# Mutations of a minibinder against an Algoriphagus PglD N-terminal domain-containing protein

The target was a PglD N-terminal domain-containing protein from Algoriphagus.

Target sequence: MDLVIIGAGKLGEHLVENFSQFNLRYNLLGFVDDNPKLKGKKVAGLPVLGGIDKYLQDKSMAVVVALTSISEKMDCVNRLSSNPRLNFPNLISSGSWISRDCIVGKGNILLNGSLFNFGTTIGNFNSFGQKCSIGHEAVIRDFCFLDEEVSIGGFSFVEDGCKFGKGVQLKQGIRIGKESVIGPLLEIKEDIKPDSHL

Starting binder: MALSDEERDELKREELKELIREYDDEELLRFADELRGEDLELVERALGYAAEEPGNEIAIRSVEAVYRKIRRKYGRRADVIRRFLRRLR

In silico complex, binder last:
Amino acid sequence: MDLVIIGAGKLGEHLVENFSQFNLRYNLLGFVDDNPKLKGKKVAGLPVLGGIDKYLQDKSMAVVVALTSISEKMDCVNRLSSNPRLNFPNLISSGSWISRDCIVGKGNILLNGSLFNFGTTIGNFNSFGQKCSIGHEAVIRDFCFLDEEVSIGGFSFVEDGCKFGKGVQLKQGIRIGKESVIGPLLEIKEDIKPDSHL
Amino acid sequence: MALSDEERDELKREELKELIREYDDEELLRFADELRGEDLELVERALGYAAEEPGNEIAIRSVEAVYRKIRRKYGRRADVIRRFLRRLR
Repeated sequence: MDLVIIGAGKLGEHLVENFSQFNLRYNLLGFVDDNPKLKGKKVAGLPVLGGIDKYLQDKSMAVVVALTSISEKMDCVNRLSSNPRLNFPNLISSGSWISRDCIVGKGNILLNGSLFNFGTTIGNFNSFGQKCSIGHEAVIRDFCFLDEEVSIGGFSFVEDGCKFGKGVQLKQGIRIGKESVIGPLLEIKEDIKPDSHL
Repeated sequence: MALSDEERDELKREELKELIREYDDEELLRFADELRGEDLELVERALGYAAEEPGNEIAIRSVEAVYRKIRRKYGRRADVIRRFLRRLR
């Protein structure tokens, strides 16, 4: 099955340069990116094939959404929802550890060194940077972005569309309300209301 | 996204049903109508992954984990999930 990476930025480039680490048997064609100045250019040795809507409108293939802006990723996935022939595989680095009883959705990106402990639930279209630690029975819903070395305490509940800066630590049993943004290196000791920006 | 909880449920249910229709599984389709909120989301997430990557060991384990969780709440009616998983192997 053919695969394209949406987003020819730093995340997309990293995924292509390290694609063998995900143990997937796709034919990696290149990038799709809405920046018209990128069409026909090469990133990490692969071409930028065109824009999202025009290139993927009638395709039957796998797609990885490598956009770091949560709102852009949501918009992209929504625009693609009209094409039911697209697959959204998980990219799970071989260096990640996922406990046997975890529940995992689709379209996630799990970079190297991330640890998903006993009983965790990971929804759809999340990105986990290198060395993230998801504590036992924690829940990450959909469209969350966790930068490098984020630690989610056990029994915590992260609602849709949350972004965590590098090195953020959530204590045990913390609920993070939807669409919250948490700056780097913060230690979160109590629940965070929806739409918070720290 | 500005979706209500009910709107989100109906979108998730339709995604789940569309996947199930490809396998012509009437019992699982009817069971999907009984699922709400978190239960619906768990089933849609796990079956979505498993259906898109048949034979993927992590996806299979994910559906098994969902089945055990849903089985505790819905009893033997949830066994349709385990039966469906066998078709994805």

All structures and binding outcomes described here were computed, not measured.

## p.Glu52Asp

In binder helix 3, Glu52 lay against target Asn87, formed a salt bridge with Lys106 and hydrogen-bonded to the Phe88 backbone. The predicted outcome of p.Glu52Asp was a gain in binding over the start, and this design became the incumbent.

Asp52 gave up the salt bridge, kept the Asn87 and Phe88 contacts and added a backbone hydrogen bond with Asn87, while binder Tyr49 gained contact with target Lys106. The shorter side chain probably fitted this target loop better.

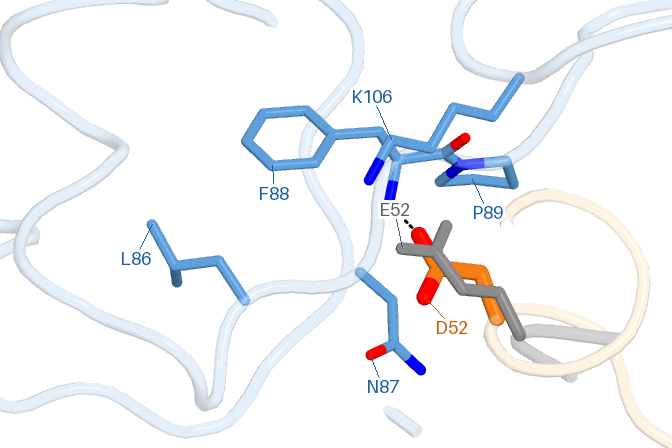
p.Glu52Asp near target Asn87, Phe88 and Lys106, with the old side chain in gray, the new one in orange and target residues in blue. The close-ups each come from a single predicted structure, whose polar contacts are dashed; some don't hold up in repeat predictions, and the text doesn't count them.

## p.Lys12Arg/p.Asp52Glu

Lys12, in binder helix 1, paired with target Asp142, and binder Asp52 contacted target Asn87 and Phe88. Computationally, the binder carrying p.Lys12Arg/p.Asp52Glu bound less favorably than the incumbent, and both mutations were dropped.

Arg12 lost the salt bridge and sat near the positive target Arg141, while Glu52 resumed its original contacts. Reversing the earlier gain may have been enough to cause the decline, so the effect of Arg12 remained uncertain.

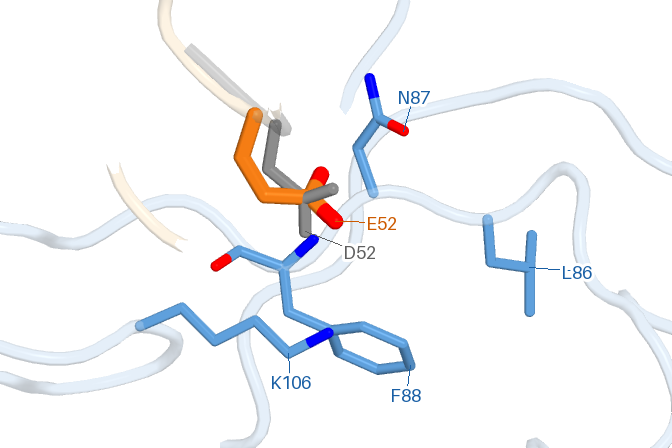
p.Asp52Glu beside target Asn87, Phe88 and Lys106.

## p.Ser62Met

Ser62, in binder helix 4, hydrogen-bonded to the backbone of target Val104. The binder bearing p.Ser62Met was predicted to engage the target far less tightly than the incumbent and was set aside.

The complex could not be modelled reliably. Methionine lacks the hydroxyl for that bond and was probably too bulky for a position so close to the target backbone.

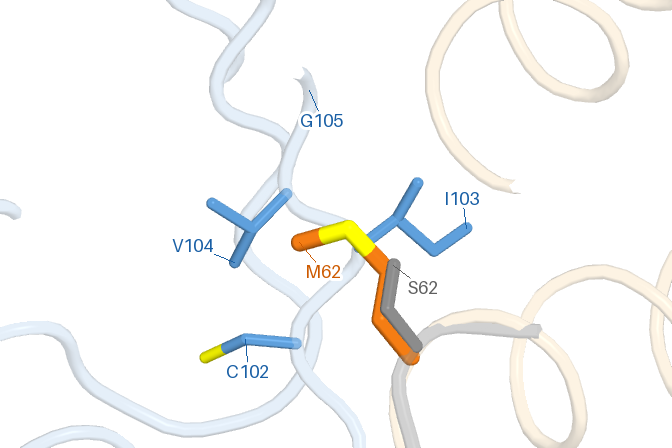
p.Ser62Met overlaid on the earlier design's pose, with target Cys102 to Gly105.

## p.Glu41Lys/p.Tyr49Phe

In binder helix 3, Glu41 paired with target Arg141, and Tyr49 rested on target Asn90, Val104, Gly105 and Lys106. Predicted affinity for p.Glu41Lys/p.Tyr49Phe showed a steep decline from the incumbent, and the pair was discarded.

No dependable binding arrangement emerged. Lysine may have repelled Arg141, and losing the tyrosine hydroxyl may also have mattered, but the two effects could not be separated.

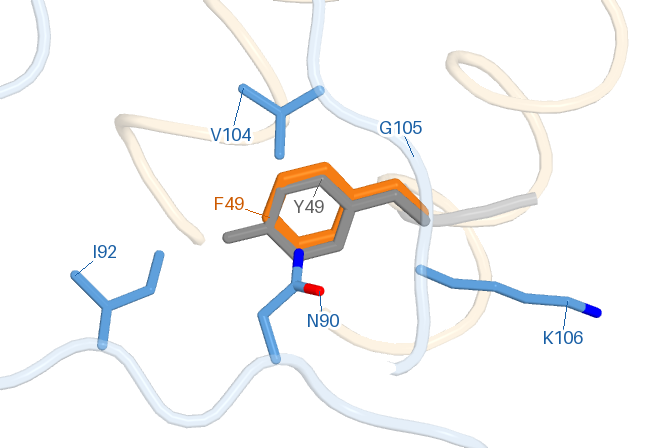
p.Tyr49Phe overlaid on the earlier design's pose, with target Asn90, Val104, Gly105 and Lys106.

## p.Glu53Asn

The binder loop residue Glu53 leaned on target Pro89 and hydrogen-bonded to the Asn90 backbone. The computed outcome of p.Glu53Asn was a large loss of binding, and the incumbent stayed.

The variant's placement was too uncertain to assign contacts. Asparagine, being shorter and neutral, may have been unable to maintain the bond to the backbone.

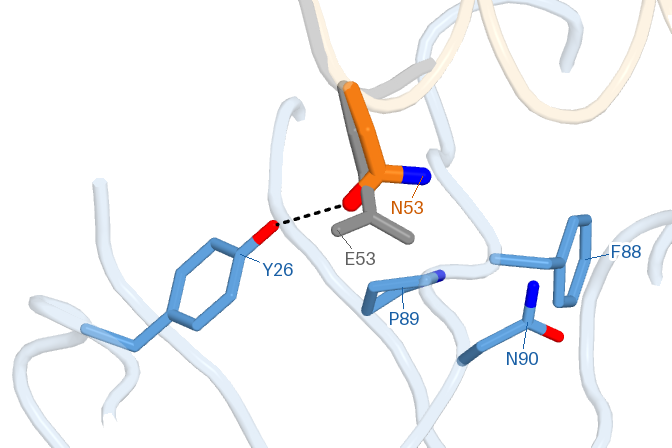
p.Glu53Asn with target Tyr26, Phe88, Pro89 and Asn90.

## p.Lys12Gln

Binder Lys12 formed a salt bridge with target Asp142. Computationally, the binder carrying p.Lys12Gln bound comparably to the incumbent, which was retained.

Gln12 made no persistent contact with the target. The salt bridge therefore seemed to contribute little, as is common for ion pairs that compete with water.

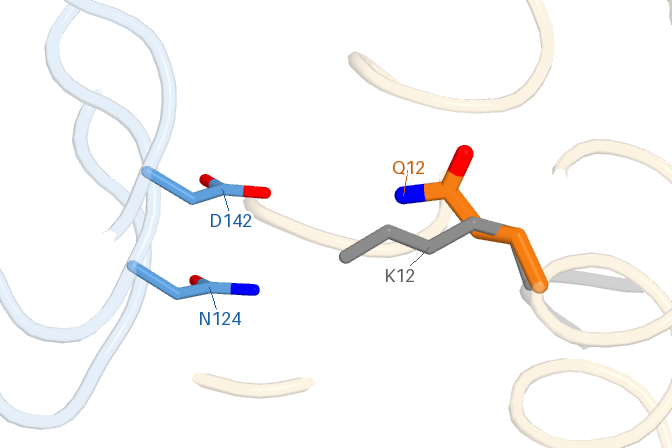
p.Lys12Gln near target Asn124 and Asp142.

## p.Ala65Phe

Ala65, in binder helix 4, sat against target Asp101 and Ile103. The binder bearing p.Ala65Phe was predicted to engage the target about as tightly as the incumbent, so alanine remained.

Phe65 touched the same residues. The site apparently had room for a ring but offered it no net advantage.

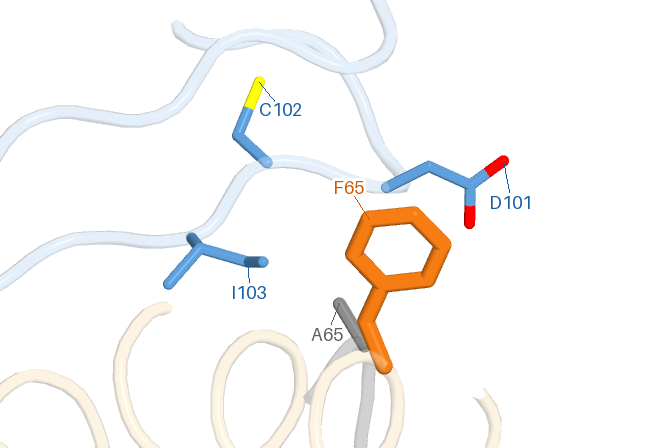
p.Ala65Phe beside target Asp101, Cys102 and Ile103.

## p.Asp52Thr/p.Val66Ala

Binder Asp52 hydrogen-bonded with target Asn87 and Phe88, while Val66, in binder helix 4, touched target Ile103. Predicted affinity for p.Asp52Thr/p.Val66Ala showed a large improvement over the incumbent, and both mutations were carried forward.

Thr52 exchanged the hydrogen bonds for packing against target Phe88 and Pro89, and Ala66 still reached Ile103. Binder Arg8 gained packing with target Arg141, while binder Tyr49 left target Lys106. The threonine methyl may have suited the nonpolar part of the loop, and alanine may have eased crowding at Ile103, but neither mutation was tested alone.

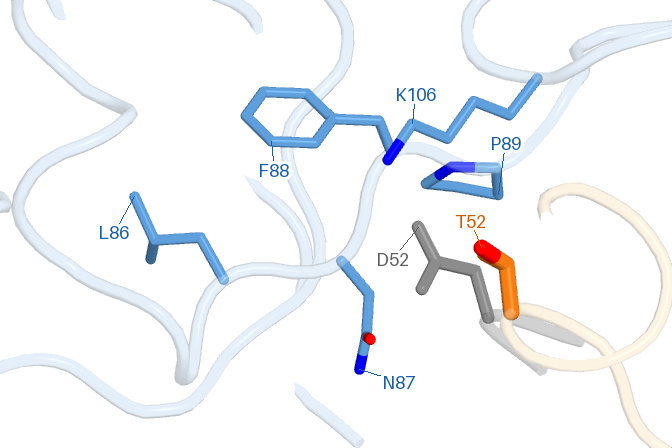
p.Asp52Thr with target Asn87, Phe88 and Pro89.

## p.Glu53Lys

Binder Glu53 still contacted target Pro89 and the Asn90 backbone. The predicted outcome of p.Glu53Lys was a severe loss of binding relative to the new incumbent, and the mutation was rejected.

No trustworthy model of the complex resulted. A lysine side chain cannot accept a hydrogen bond from a backbone amide, which was plausibly the role of the glutamate.

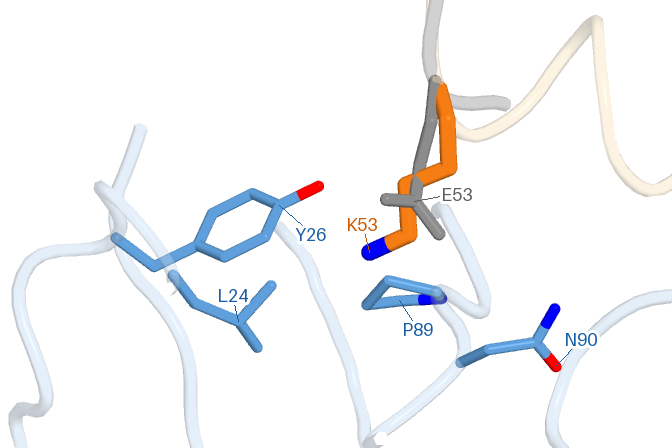
p.Glu53Lys overlaid on the earlier design's pose, with target Leu24, Tyr26, Pro89 and Asn90.

## p.Glu41Gln

Binder Glu41 formed an ion pair with target Arg141. Computationally, the binder carrying p.Glu41Gln bound less favorably than the incumbent and was not kept.

Gln41 only grazed Arg141, and binder Arg8 lost its packing there. Binder Glu38 took up a salt bridge with Arg141 and contact with target Phe157, apparently without compensating. Because glutamine is close to glutamate in size, the missing charge was the likely cause.

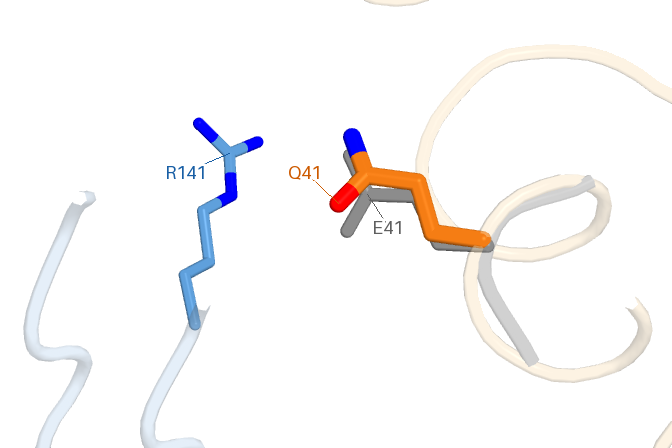
p.Glu41Gln next to target Arg141.

## p.Leu3Val

Leu3, in the binder's N-terminal loop, only brushed target Lys178. The binder bearing p.Leu3Val was predicted to hold the target about as tightly as the incumbent, and leucine stayed.

Val3 made a backbone hydrogen bond with Lys178. Such a bond needs no particular binder side chain, which may explain the indifference.

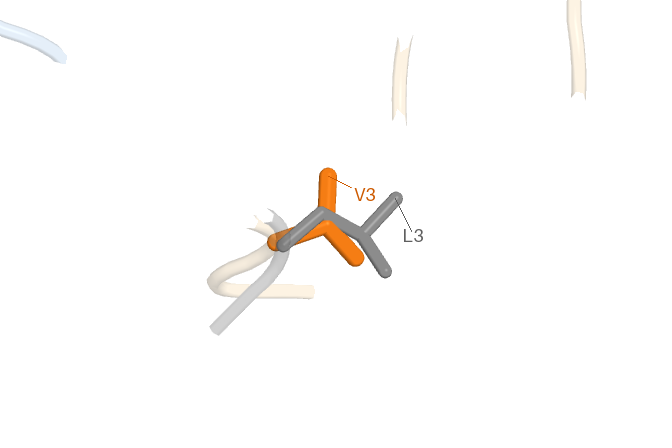
p.Leu3Val, with no target residue near enough to be drawn.

## p.Glu53Thr

Binder Glu53 combined packing against target Pro89 with a hydrogen bond to the Asn90 backbone. Predicted affinity for p.Glu53Thr declined from that of the incumbent, and glutamate was retained.

Thr53 kept the packing but lost the bond. Binder Thr52 traded its Pro89 contact for a hydrogen bond to the target Phe88 backbone, and binder Tyr49 regained target Lys106. Together with the asparagine and lysine results, this suggested that position 53 needed the reach and carboxylate of glutamate.

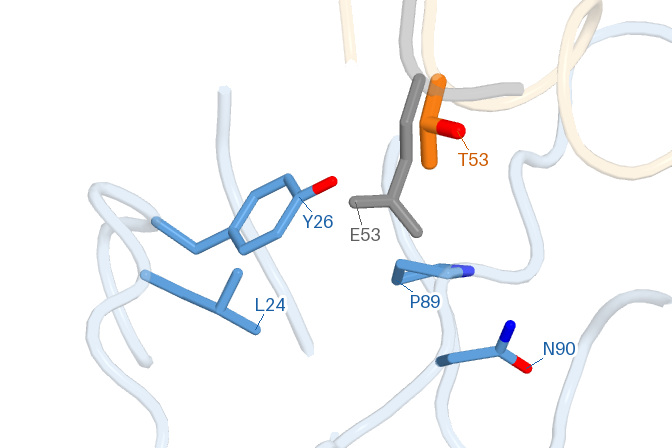
p.Glu53Thr near target Leu24, Tyr26, Pro89 and Asn90.

## p.Arg8Tyr

Arg8, in binder helix 1, formed salt bridges with target Asp142 and Asp160 and lay against Arg141 despite their shared charge. The computed outcome of p.Arg8Tyr was a loss of binding, leaving the incumbent in place.

Tyr8 offered only a hydrogen bond to Asp142. Attraction to the aspartates had probably outweighed any repulsion from Arg141.

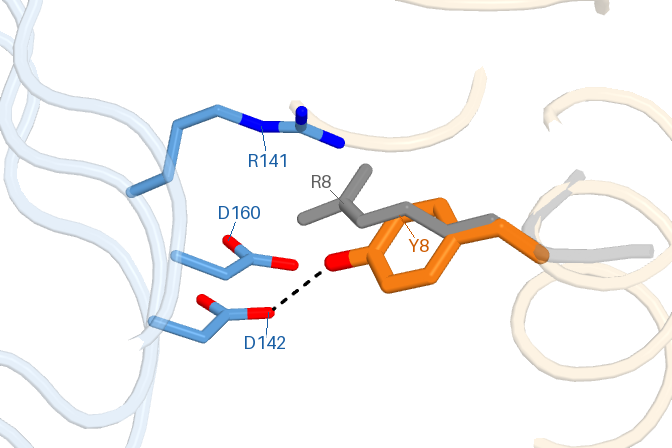
p.Arg8Tyr with target Arg141, Asp142 and Asp160.

## p.Arg61Glu

Arg61, in binder helix 4, rested against target Arg100. Computationally, the binder carrying p.Arg61Glu bound less favorably than the incumbent and was dropped.

Glu61 formed a salt bridge with Arg100, so the contacts did not readily explain the decline. Packing by the long arginine side chain may have been worth more than the new ion pair.

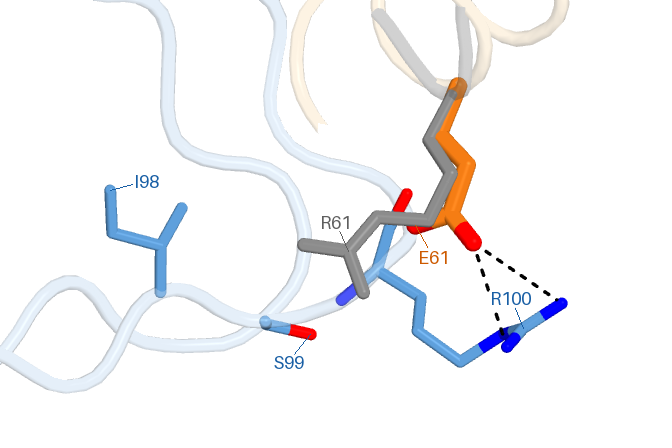
p.Arg61Glu beside target Ile98, Ser99 and Arg100.

## p.Ser62Thr

Binder Ser62 hydrogen-bonded to the target Val104 backbone. The binder bearing p.Ser62Thr was predicted to engage the target less tightly than the incumbent, so serine remained.

Thr62 kept that bond, added another to the target Cys102 backbone and touched Ile103, while binder Arg61 bonded to the target Ile98 backbone. These gains did not account for the result. As with methionine, extra bulk may have been costly here.

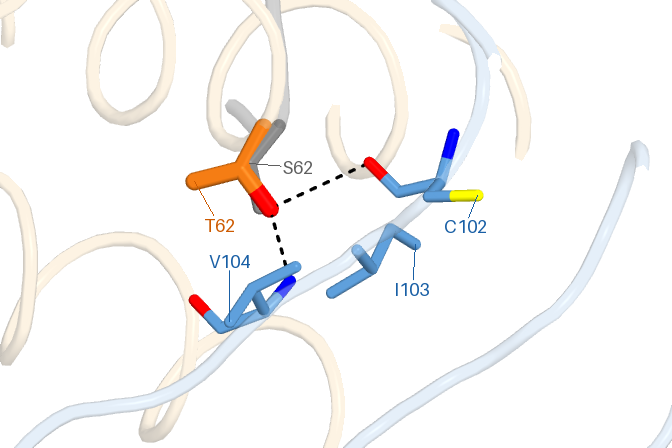
p.Ser62Thr with target Cys102, Ile103 and Val104.

## p.Glu41Asp

Binder Glu41 was paired with target Arg141. Predicted affinity for p.Glu41Asp showed no real departure from the incumbent, which was kept.

Asp41 preserved the salt bridge. Set beside the glutamine result, this implied that negative charge mattered more than length at this position.

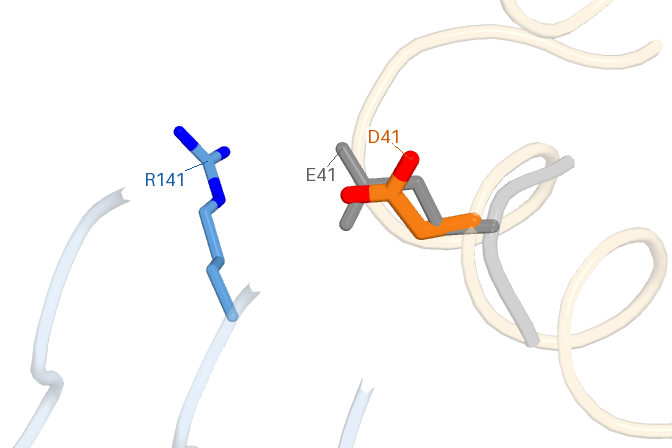
p.Glu41Asp next to target Arg141.

## p.Arg45Ala

Arg45, in binder helix 3, lay across target Gly105, Thr121 and Gly123, paired with Asp142 and came close to the positive Arg141. The predicted outcome of p.Arg45Ala was a gain in binding, and this design replaced the incumbent.

Ala45 made only glancing contact with target Val104, Gly105, Lys106 and Asn124, while binder Ser62 gained packing against target Ile103. Removing the arginine may have relieved repulsion and crowding enough to outweigh the lost salt bridge.

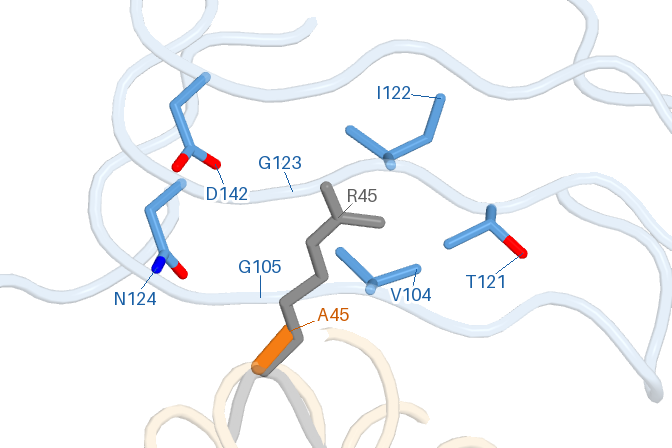
p.Arg45Ala near target Gly105, Thr121, Gly123, Asn124 and Asp142.

## p.Arg45Ala/p.Glu52Thr/p.Val66Ala

The best design overall differed from the start by these three mutations. It was predicted to bind far better than the start, and its interface was modelled with confidence.

Final binder: MALSDEERDELKREELKELIREYDDEELLRFADELRGEDLELVEAALGYAATEPGNEIAIRSVEAAYRKIRRKYGRRADVIRRFLRRLR

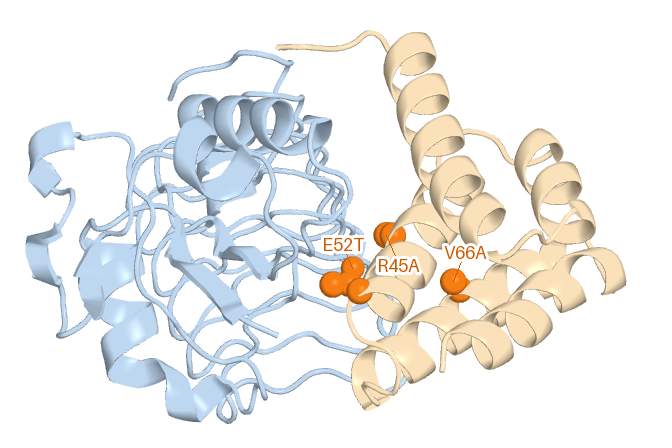
The whole final complex, with the target in pale blue, the binder in pale orange and the side chains that differ from the start as orange spheres.

On this site of target loops, the predictions favored binder side chains that fitted closely to the backbone: glutamate at 53 for target Asn90 and a small serine at 62 for target Val104. They also favored an acid at 41 facing target Arg141, arginine at 8 for target Asp142 and Asp160, and arginine over glutamate at 61. Alanine was preferred at 45, as was the combination of Thr52 against target Phe88 and Pro89 with Ala66 against target Ile103. Binder Leu42 and Tyr49 supplied further packing but were not tested alone, while positions 3, 12 and 65 tolerated valine, glutamine and phenylalanine, respectively.

The predictions argued against enlarging binder Ser62, replacing Glu53, removing the charge at 8 or 41, and placing arginine at 45. An added salt bridge or hydrogen bond did not by itself signal tighter predicted binding.